Recognition of an Afipia flavin reductase domain protein by a minibinder

The target was an FMN-binding flavin reductase domain protein from Afipia: MGVMKLEAVDSNAFRCSMRRFASSVCVITTGGPCPSGMTATSVCSLSTEPASILVALNNGAKTTKAIIENGSFALNVLSSGQGCLAKLFSSDALRLSKTLYLTRKTIVGVTGVPLIRGTCAAMECRVDEVMARGSHSIIIGRVVSTSDRNLNPLLYHDGSYGSFSNAEFKTTPPVRAAKLQSDLGFSCG

The starting binder had 92 residues: MRVTVILSFKDGILSLKWIAEEDGKTTEKTMVLNDFVSPEMDLEDQTDMINEIALDGFWNIIKERPGAKQIFDAFERELNASTDNTVIHEVN

A model of the two together, with the target as the first chain:
Amino acid sequence: MGVMKLEAVDSNAFRCSMRRFASSVCVITTGGPCPSGMTATSVCSLSTEPASILVALNNGAKTTKAIIENGSFALNVLSSGQGCLAKLFSSDALRLSKTLYLTRKTIVGVTGVPLIRGTCAAMECRVDEVMARGSHSIIIGRVVSTSDRNLNPLLYHDGSYGSFSNAEFKTTPPVRAAKLQSDLGFSCG
Amino acid sequence: MRVTVILSFKDGILSLKWIAEEDGKTTEKTMVLNDFVSPEMDLEDQTDMINEIALDGFWNIIKERPGAKQIFDAFERELNASTDNTVIHEVN
Repeated sequence: MGVMKLEAVDSNAFRCSMRRFASSVCVITTGGPCPSGMTATSVCSLSTEPASILVALNNGAKTTKAIIENGSFALNVLSSGQGCLAKLFSSDALRLSKTLYLTRKTIVGVTGVPLIRGTCAAMECRVDEVMARGSHSIIIGRVVSTSDRNLNPLLYHDGSYGSFSNAEFKTTPPVRAAKLQSDLGFSCG
Repeated sequence: MRVTVILSFKDGILSLKWIAEEDGKTTEKTMVLNDFVSPEMDLEDQTDMINEIALDGFWNIIKERPGAKQIFDAFERELNASTDNTVIHEVN
């Protein structure tokens, strides 16, 4: 009987739980005749060999369709000062503003995709695989070029943008650490 | 047609308004910019974002007209040269 099956939770309950995640805010960009981009947080590392990421993008988004057609995209990991860019590329409006930004304020990568300046990291990807799942597609990108900067990332948590702070742990007395170091006969470096 | 674009800052709200007048008819559109422009941005980036959004709204008004590209380019030159919070552009 269907009563004994476990059904998926409703979307509101799911969204409430997902608000607990803290995620880096990215803008996914692609080139082609009409460059486009979209804000995304559904990004993760997939493999180191070959270097690969995945991203889950809404099928209805213009940028999702453009990535699949073009076969390449960039992952732009925003820095903490780039919240306004995250807002711009999450808006359904302002299509010309986004195009003007991508053509005038970015640099062109080795794959021809626009790269946003001042990001924590920028990765250029070739599309290896596309898997449609419900409202979204999983896009697997092989990373063919990468750069990074020592900048504080833009984070998304509980519906708000924020920034990273290192955890400050109260130090316990160093008795165990000092004893261990003495027992091993060398210093930490 | 006359298109007026107004930048306003009142009570902490930064906004753009587009007013299109043609054949005795007037249409208006307003957009709040506070999500897209912050004091933390340097002045050049603030100005560029404001002007890009102003151009976006202008394009949406004139994009179906003959010579839309030339109209857009003329407006962009006026916008970039202006230090006023209001730019008025006559469209034939």

The site comprised target Cys84, Leu85, Lys87, Leu88, Arg95, Leu96, Ser97, Leu100, Tyr101 and Arg104 in helices, with Leu94 and Lys105 in loops. All structures and outcomes here were computed, and none was measured in a laboratory. Each candidate carried mutations in the binder and was compared with the template, the best design up to that point.

1. The mutant with isoleucine in place of Phe36, phenylalanine in place of Leu55 and glycine in place of Asp56 looked, in prediction, like a large step backward. It had no reliable pose. In the template, loop residue Phe36 lay against target Lys87, Leu88 and Leu94, and Leu55 in helix 1 met target Leu100. Asp56 hydrogen-bonded to the backbone of target Arg95, Leu96 and Ser97, and to the Ser97 side chain. Glycine cannot supply that network, though the other mutations may also have mattered.

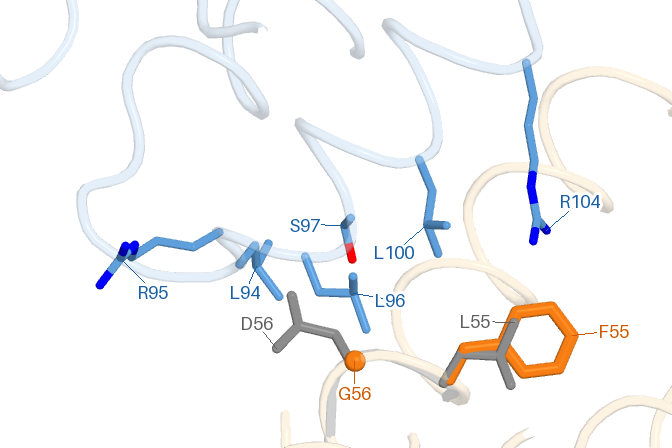
Gly56 and Phe55 overlaid on the template pose near target Leu94 to Ser97 and Leu100, with old side chains gray, new ones orange and target residues blue. Each close-up shows one of several predicted models, with close polar atoms joined by dashes; a bond that most other predictions lack is treated as absent in the text.

2. Given phenylalanine in place of Asp48 and lysine in place of Leu55, the complex was predicted to be far less stable. No convincing arrangement emerged. Asp48, in helix 1, had formed a salt bridge with target Lys105. Removing that acid while putting a positive charge beside target Leu100 plausibly suited neither neighbor.

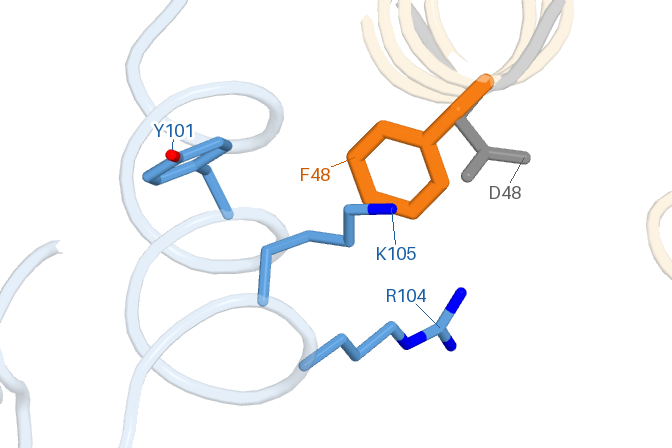
Phe48 overlaid on the template pose near target Tyr101, Arg104 and Lys105.

3. With serine in place of Asp35 and tyrosine in place of Asp56, the modelled complex seemed much more loosely bound. Its geometry was uncertain. Serine lacked the charge that had paired loop residue Asp35 with target Lys87, and tyrosine was probably a poor fit where a small carboxylate had met the target backbone.

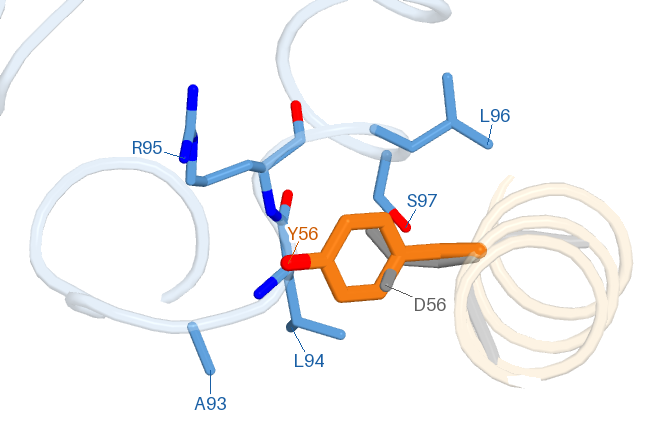
Tyr56 overlaid on the template pose near target Ala93 to Ser97.

4. The predicted effect of histidine in place of Asp48, glutamate in place of Asp56 and phenylalanine in place of Glu76 was much weaker binding. The binder could not be placed with confidence. The acids paired with target Lys105 and Arg104 were both gone, the latter from helix 2. Glu56 kept its charge, but an extra methylene may have misplaced it.

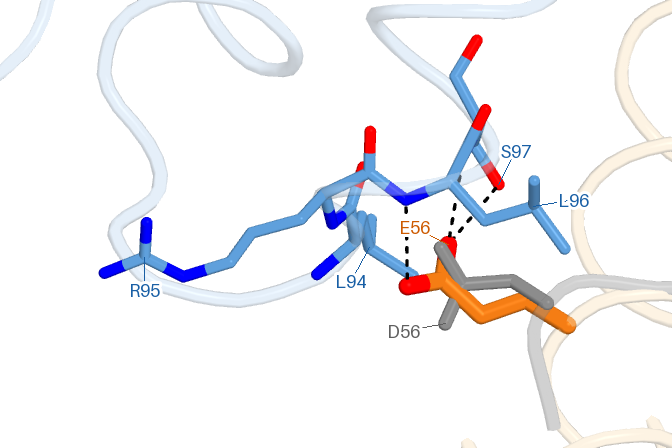
Glu56 with target Leu94 to Ser97.

5. The candidate with arginine in place of Ser38 and glutamate in place of Asp48 looked like a major setback for predicted binding. It found no dependable pose. Ser38, in a loop, had only grazed target Cys84, and glutamate could in principle still pair with target Lys105. The template's contacts did not explain so large a loss.

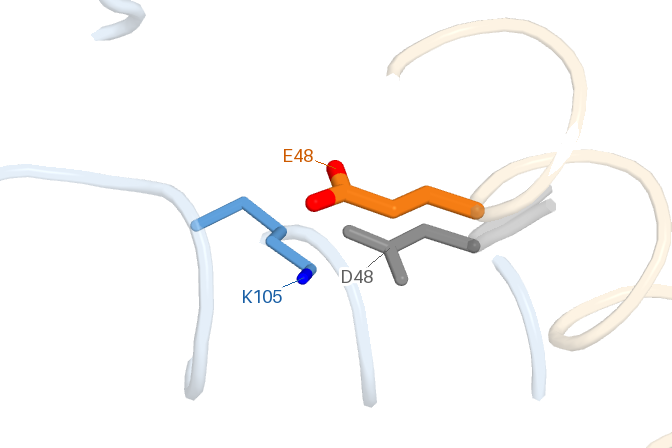
Glu48 with target Lys105.

6. Once the binder acquired leucine in place of Phe36, alanine in place of Val37 and asparagine in place of Asp56, the computed complex was far less stable. Its orientation was unresolved. Val37 had merely brushed target Cys84, so suspicion fell on the smaller side chain at 36 and on asparagine, which resembles aspartate in shape but trades its charge and one acceptor oxygen for a donor.

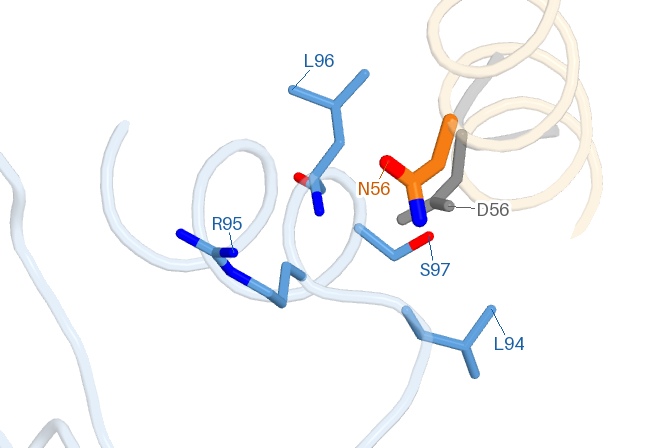
Asn56 overlaid on the template pose near target Leu94 to Ser97.

7. With valine in place of Ile53 and methionine in place of Phe72, the predicted complex seemed more loosely bound. Val53, in helix 1, still touched target Leu94. In helix 2, Met72 scarcely reached target Leu96, against which the phenyl ring had rested. Together the mutations may have thinned the nonpolar packing.

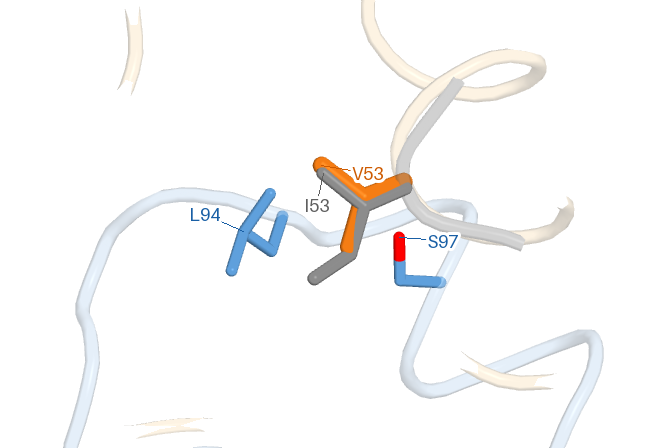
Val53 with target Leu94 and Ser97.

8. The expected effect of aspartate in place of Glu76, glutamine in place of Glu78 and arginine in place of Asn80 was stronger binding. Asp76 kept the salt bridge to target Arg104, and binder Asp48 gained packing against target Lys105. Position 78 made no lasting contact before or after, while Arg80 brought a like charge near target Arg104. These helix 2 contacts did not clearly account for the gain. The candidate became the template.

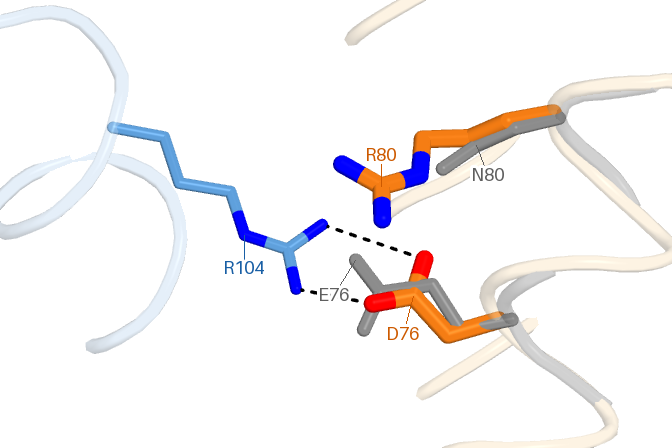
Asp76 and Arg80 with target Arg104, the two binders superimposed.

9. The mutant with valine in place of Phe9 and methionine in place of Asp35 looked markedly poorer in the prediction. Met35 still lay against target Lys87 but could not form the salt bridge. Position 9, in strand 1, had no stable target contact in either form, so any cost there would have been indirect, perhaps through the binder's fold.

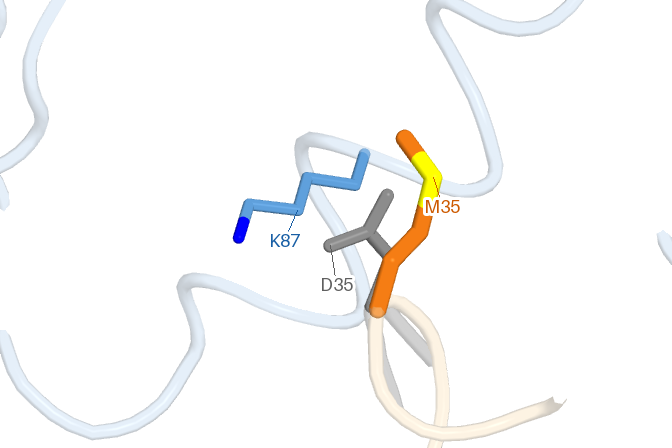
Met35 with target Lys87.

10. Given tyrosine in place of both Asp35 and Trp59, the complex was expected to be much less stable. No trustworthy pose was obtained. The charge facing target Lys87 was absent, and in helix 1 a smaller, more polar ring replaced the indole that had covered target Leu96. Either could have contributed.

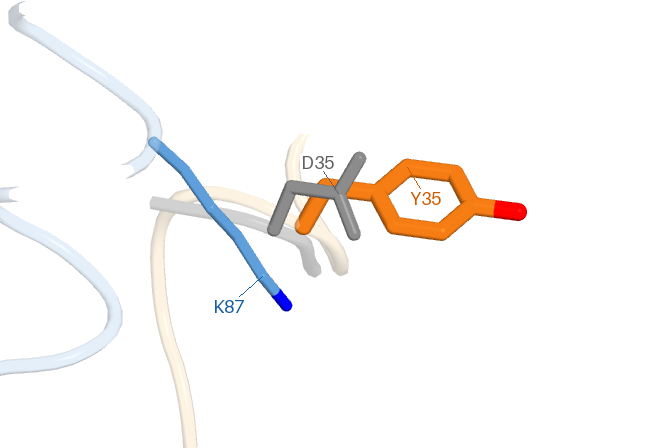
Tyr35 with target Lys87.

11. With phenylalanine in place of Glu52 and leucine in place of His89, the modelled complex seemed more tightly bound. Glu52, in helix 1, had packed only against target Leu100. Phe52 retained the backbone hydrogen bond to target Ser97 and spread across target Ser97, Leu100, Tyr101, Arg104 and Lys105, while binder Met49 gained contact with target Tyr101. A ring plausibly suited this patch, since arginine and lysine have nonpolar stems. Position 89, in strand 4, had no persistent target contact, but its contribution was not tested separately. This candidate became the template.

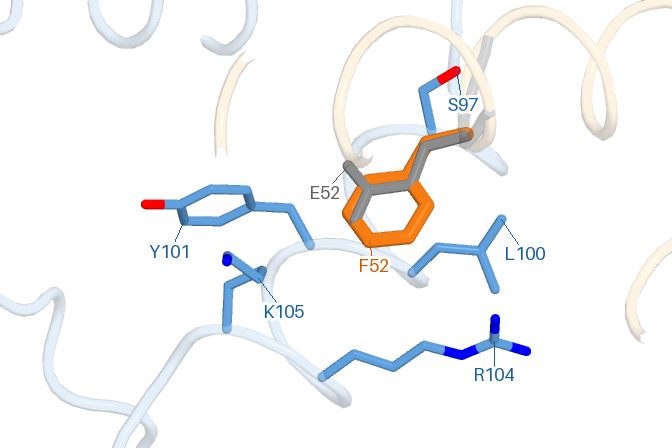
Phe52 with target Ser97, Leu100, Tyr101, Arg104 and Lys105.

12. The predicted effect of proline in place of Asp35, alanine in place of Asp48 and isoleucine in place of Leu55 was weaker binding. Ala48 and Ile55 still met target Lys105 and Leu100, respectively, but both mutated acids lost their salt bridges. Binder Met31 and Met41 also released target Leu94 and Cys84. New packing by binder Asp56 on target Ser97 and binder Arg80 on target Arg104 apparently did not compensate.

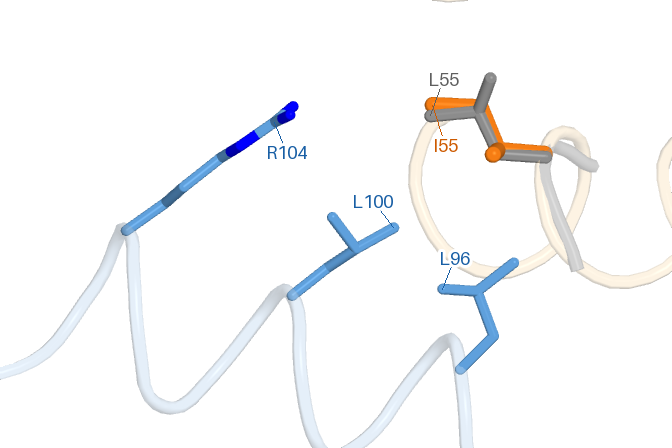
Ile55 with target Leu96, Leu100 and Arg104.

13. The candidate with serine in place of Phe36, valine in place of Phe52 and asparagine in place of Asp56 looked like a long step backward in modelled affinity. Its placement was unreliable. Two broadly packed rings had been removed along with the carboxylate facing the target backbone, so the costs could not be separated.

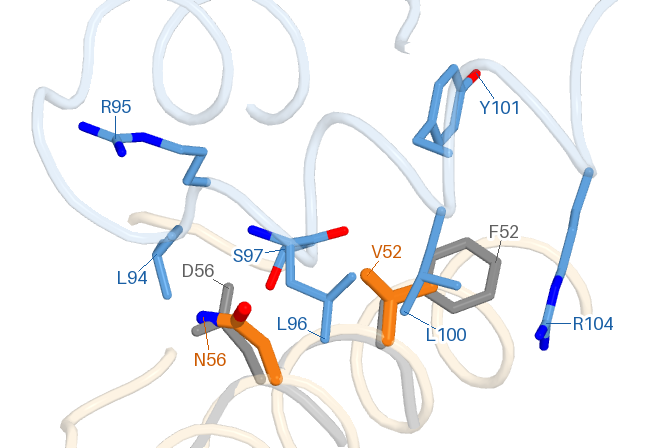
Val52 and Asn56 overlaid on the template pose near target Leu94 to Ser97, Leu100, Tyr101 and Arg104.

14. Once the binder acquired glutamate in place of Asp48 and serine in place of Asp56, the predicted complex was far less stable. Glu48 preserved both packing and salt bridge with target Lys105. Ser56, however, made only glancing contact with target Leu96 and Ser97, and binder Met49 lost target Tyr101. The missing hydrogen bonds at 56 were the likeliest cause.

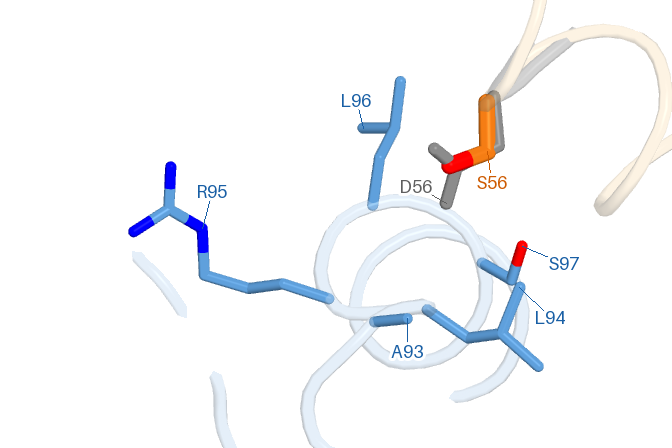
Ser56 with target Ala93 to Ser97.

15. With methionine in place of Ile53 and valine in place of Phe72, the computed complex seemed about as tightly bound as before. Met53 kept target Leu94 and, like binder Asp56, gained packing against target Ser97. Val72 no longer held target Leu96, and binder Asp35 lost its salt bridge to target Lys87. Gains and losses may have cancelled, and the template was retained.

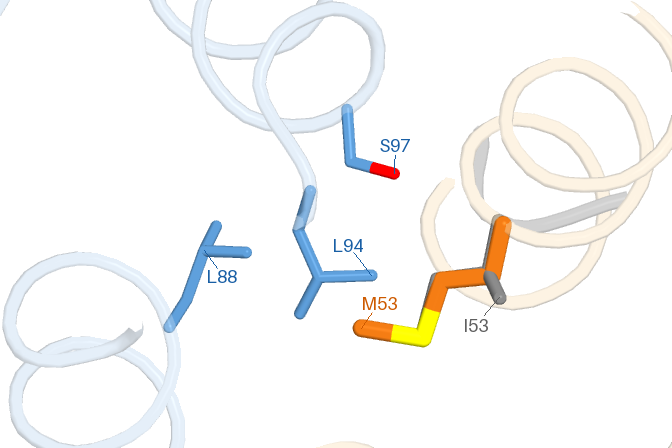
Met53 with target Leu88, Leu94 and Ser97.

16. The expected effect of alanine in place of Met31, asparagine in place of Val37 and glutamine in place of Asp56 was much weaker binding. Ala31, in strand 3, lost contact with target Leu94, while position 37 still only skimmed target Cys84. Gln56 kept the three hydrogen bonds to the target backbone but lacked the charge and the bond to the target Ser97 side chain. Those backbone bonds were evidently not enough in this combination.

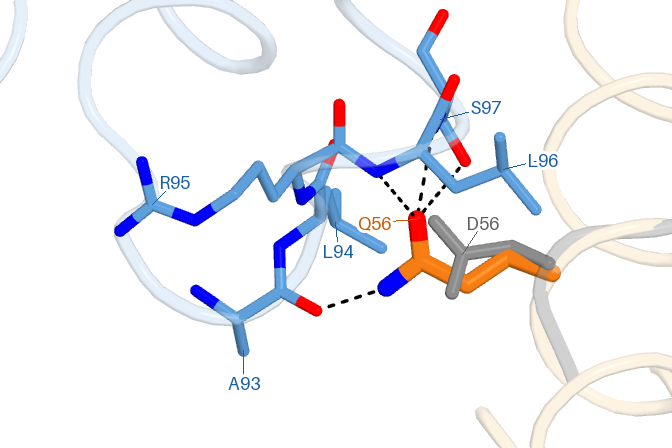
Gln56 with target Ala93 to Ser97.

The best design was candidate 11, which carried Phe52, Asp76, Gln78, Arg80 and Leu89. Its interface was modelled with confidence, and its predicted binding was far better than that of the starting binder.

Its sequence was: MRVTVILSFKDGILSLKWIAEEDGKTTEKTMVLNDFVSPEMDLEDQTDMINFIALDGFWNIIKERPGAKQIFDAFDRQLRASTDNTVILEVN

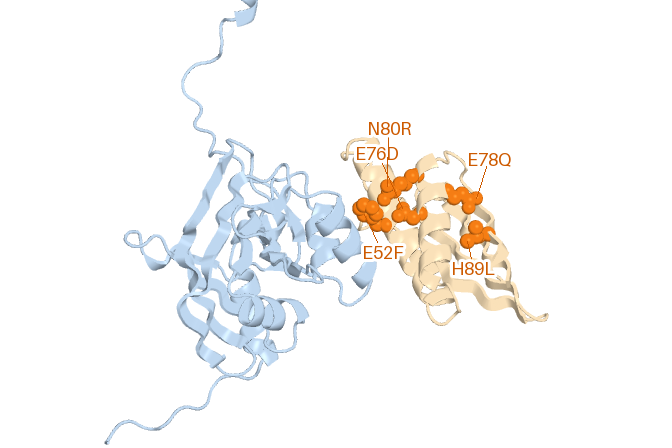
The final complex, with the target pale blue, the binder pale orange and side chains that differ from the start as orange spheres.

The predictions favored aspartate at binder position 56, accepting hydrogen bonds from target Arg95 to Ser97. Every candidate that replaced it fared far worse, although each carried other mutations. Around it they favored large nonpolar binder side chains: Phe52 across the target patch from Ser97 to Lys105, Phe36 against target Lys87, Leu88 and Leu94, Met31 on target Leu94, Met49 on target Leu88 and Tyr101, Leu55 on target Leu100, and Trp59 on target Leu96. Binder positions 53 and 72 tolerated one paired exchange.

At the rim, the favored design set acids against the target's bases: Asp35 at Lys87, Asp45 and Asp48 at Lys105, and Asp76 at Arg104. The changes to avoid, by these predictions, were altering the length or charge of binder residue 56, shrinking the rings at 36, 52 and 59, and stripping acids from the rim.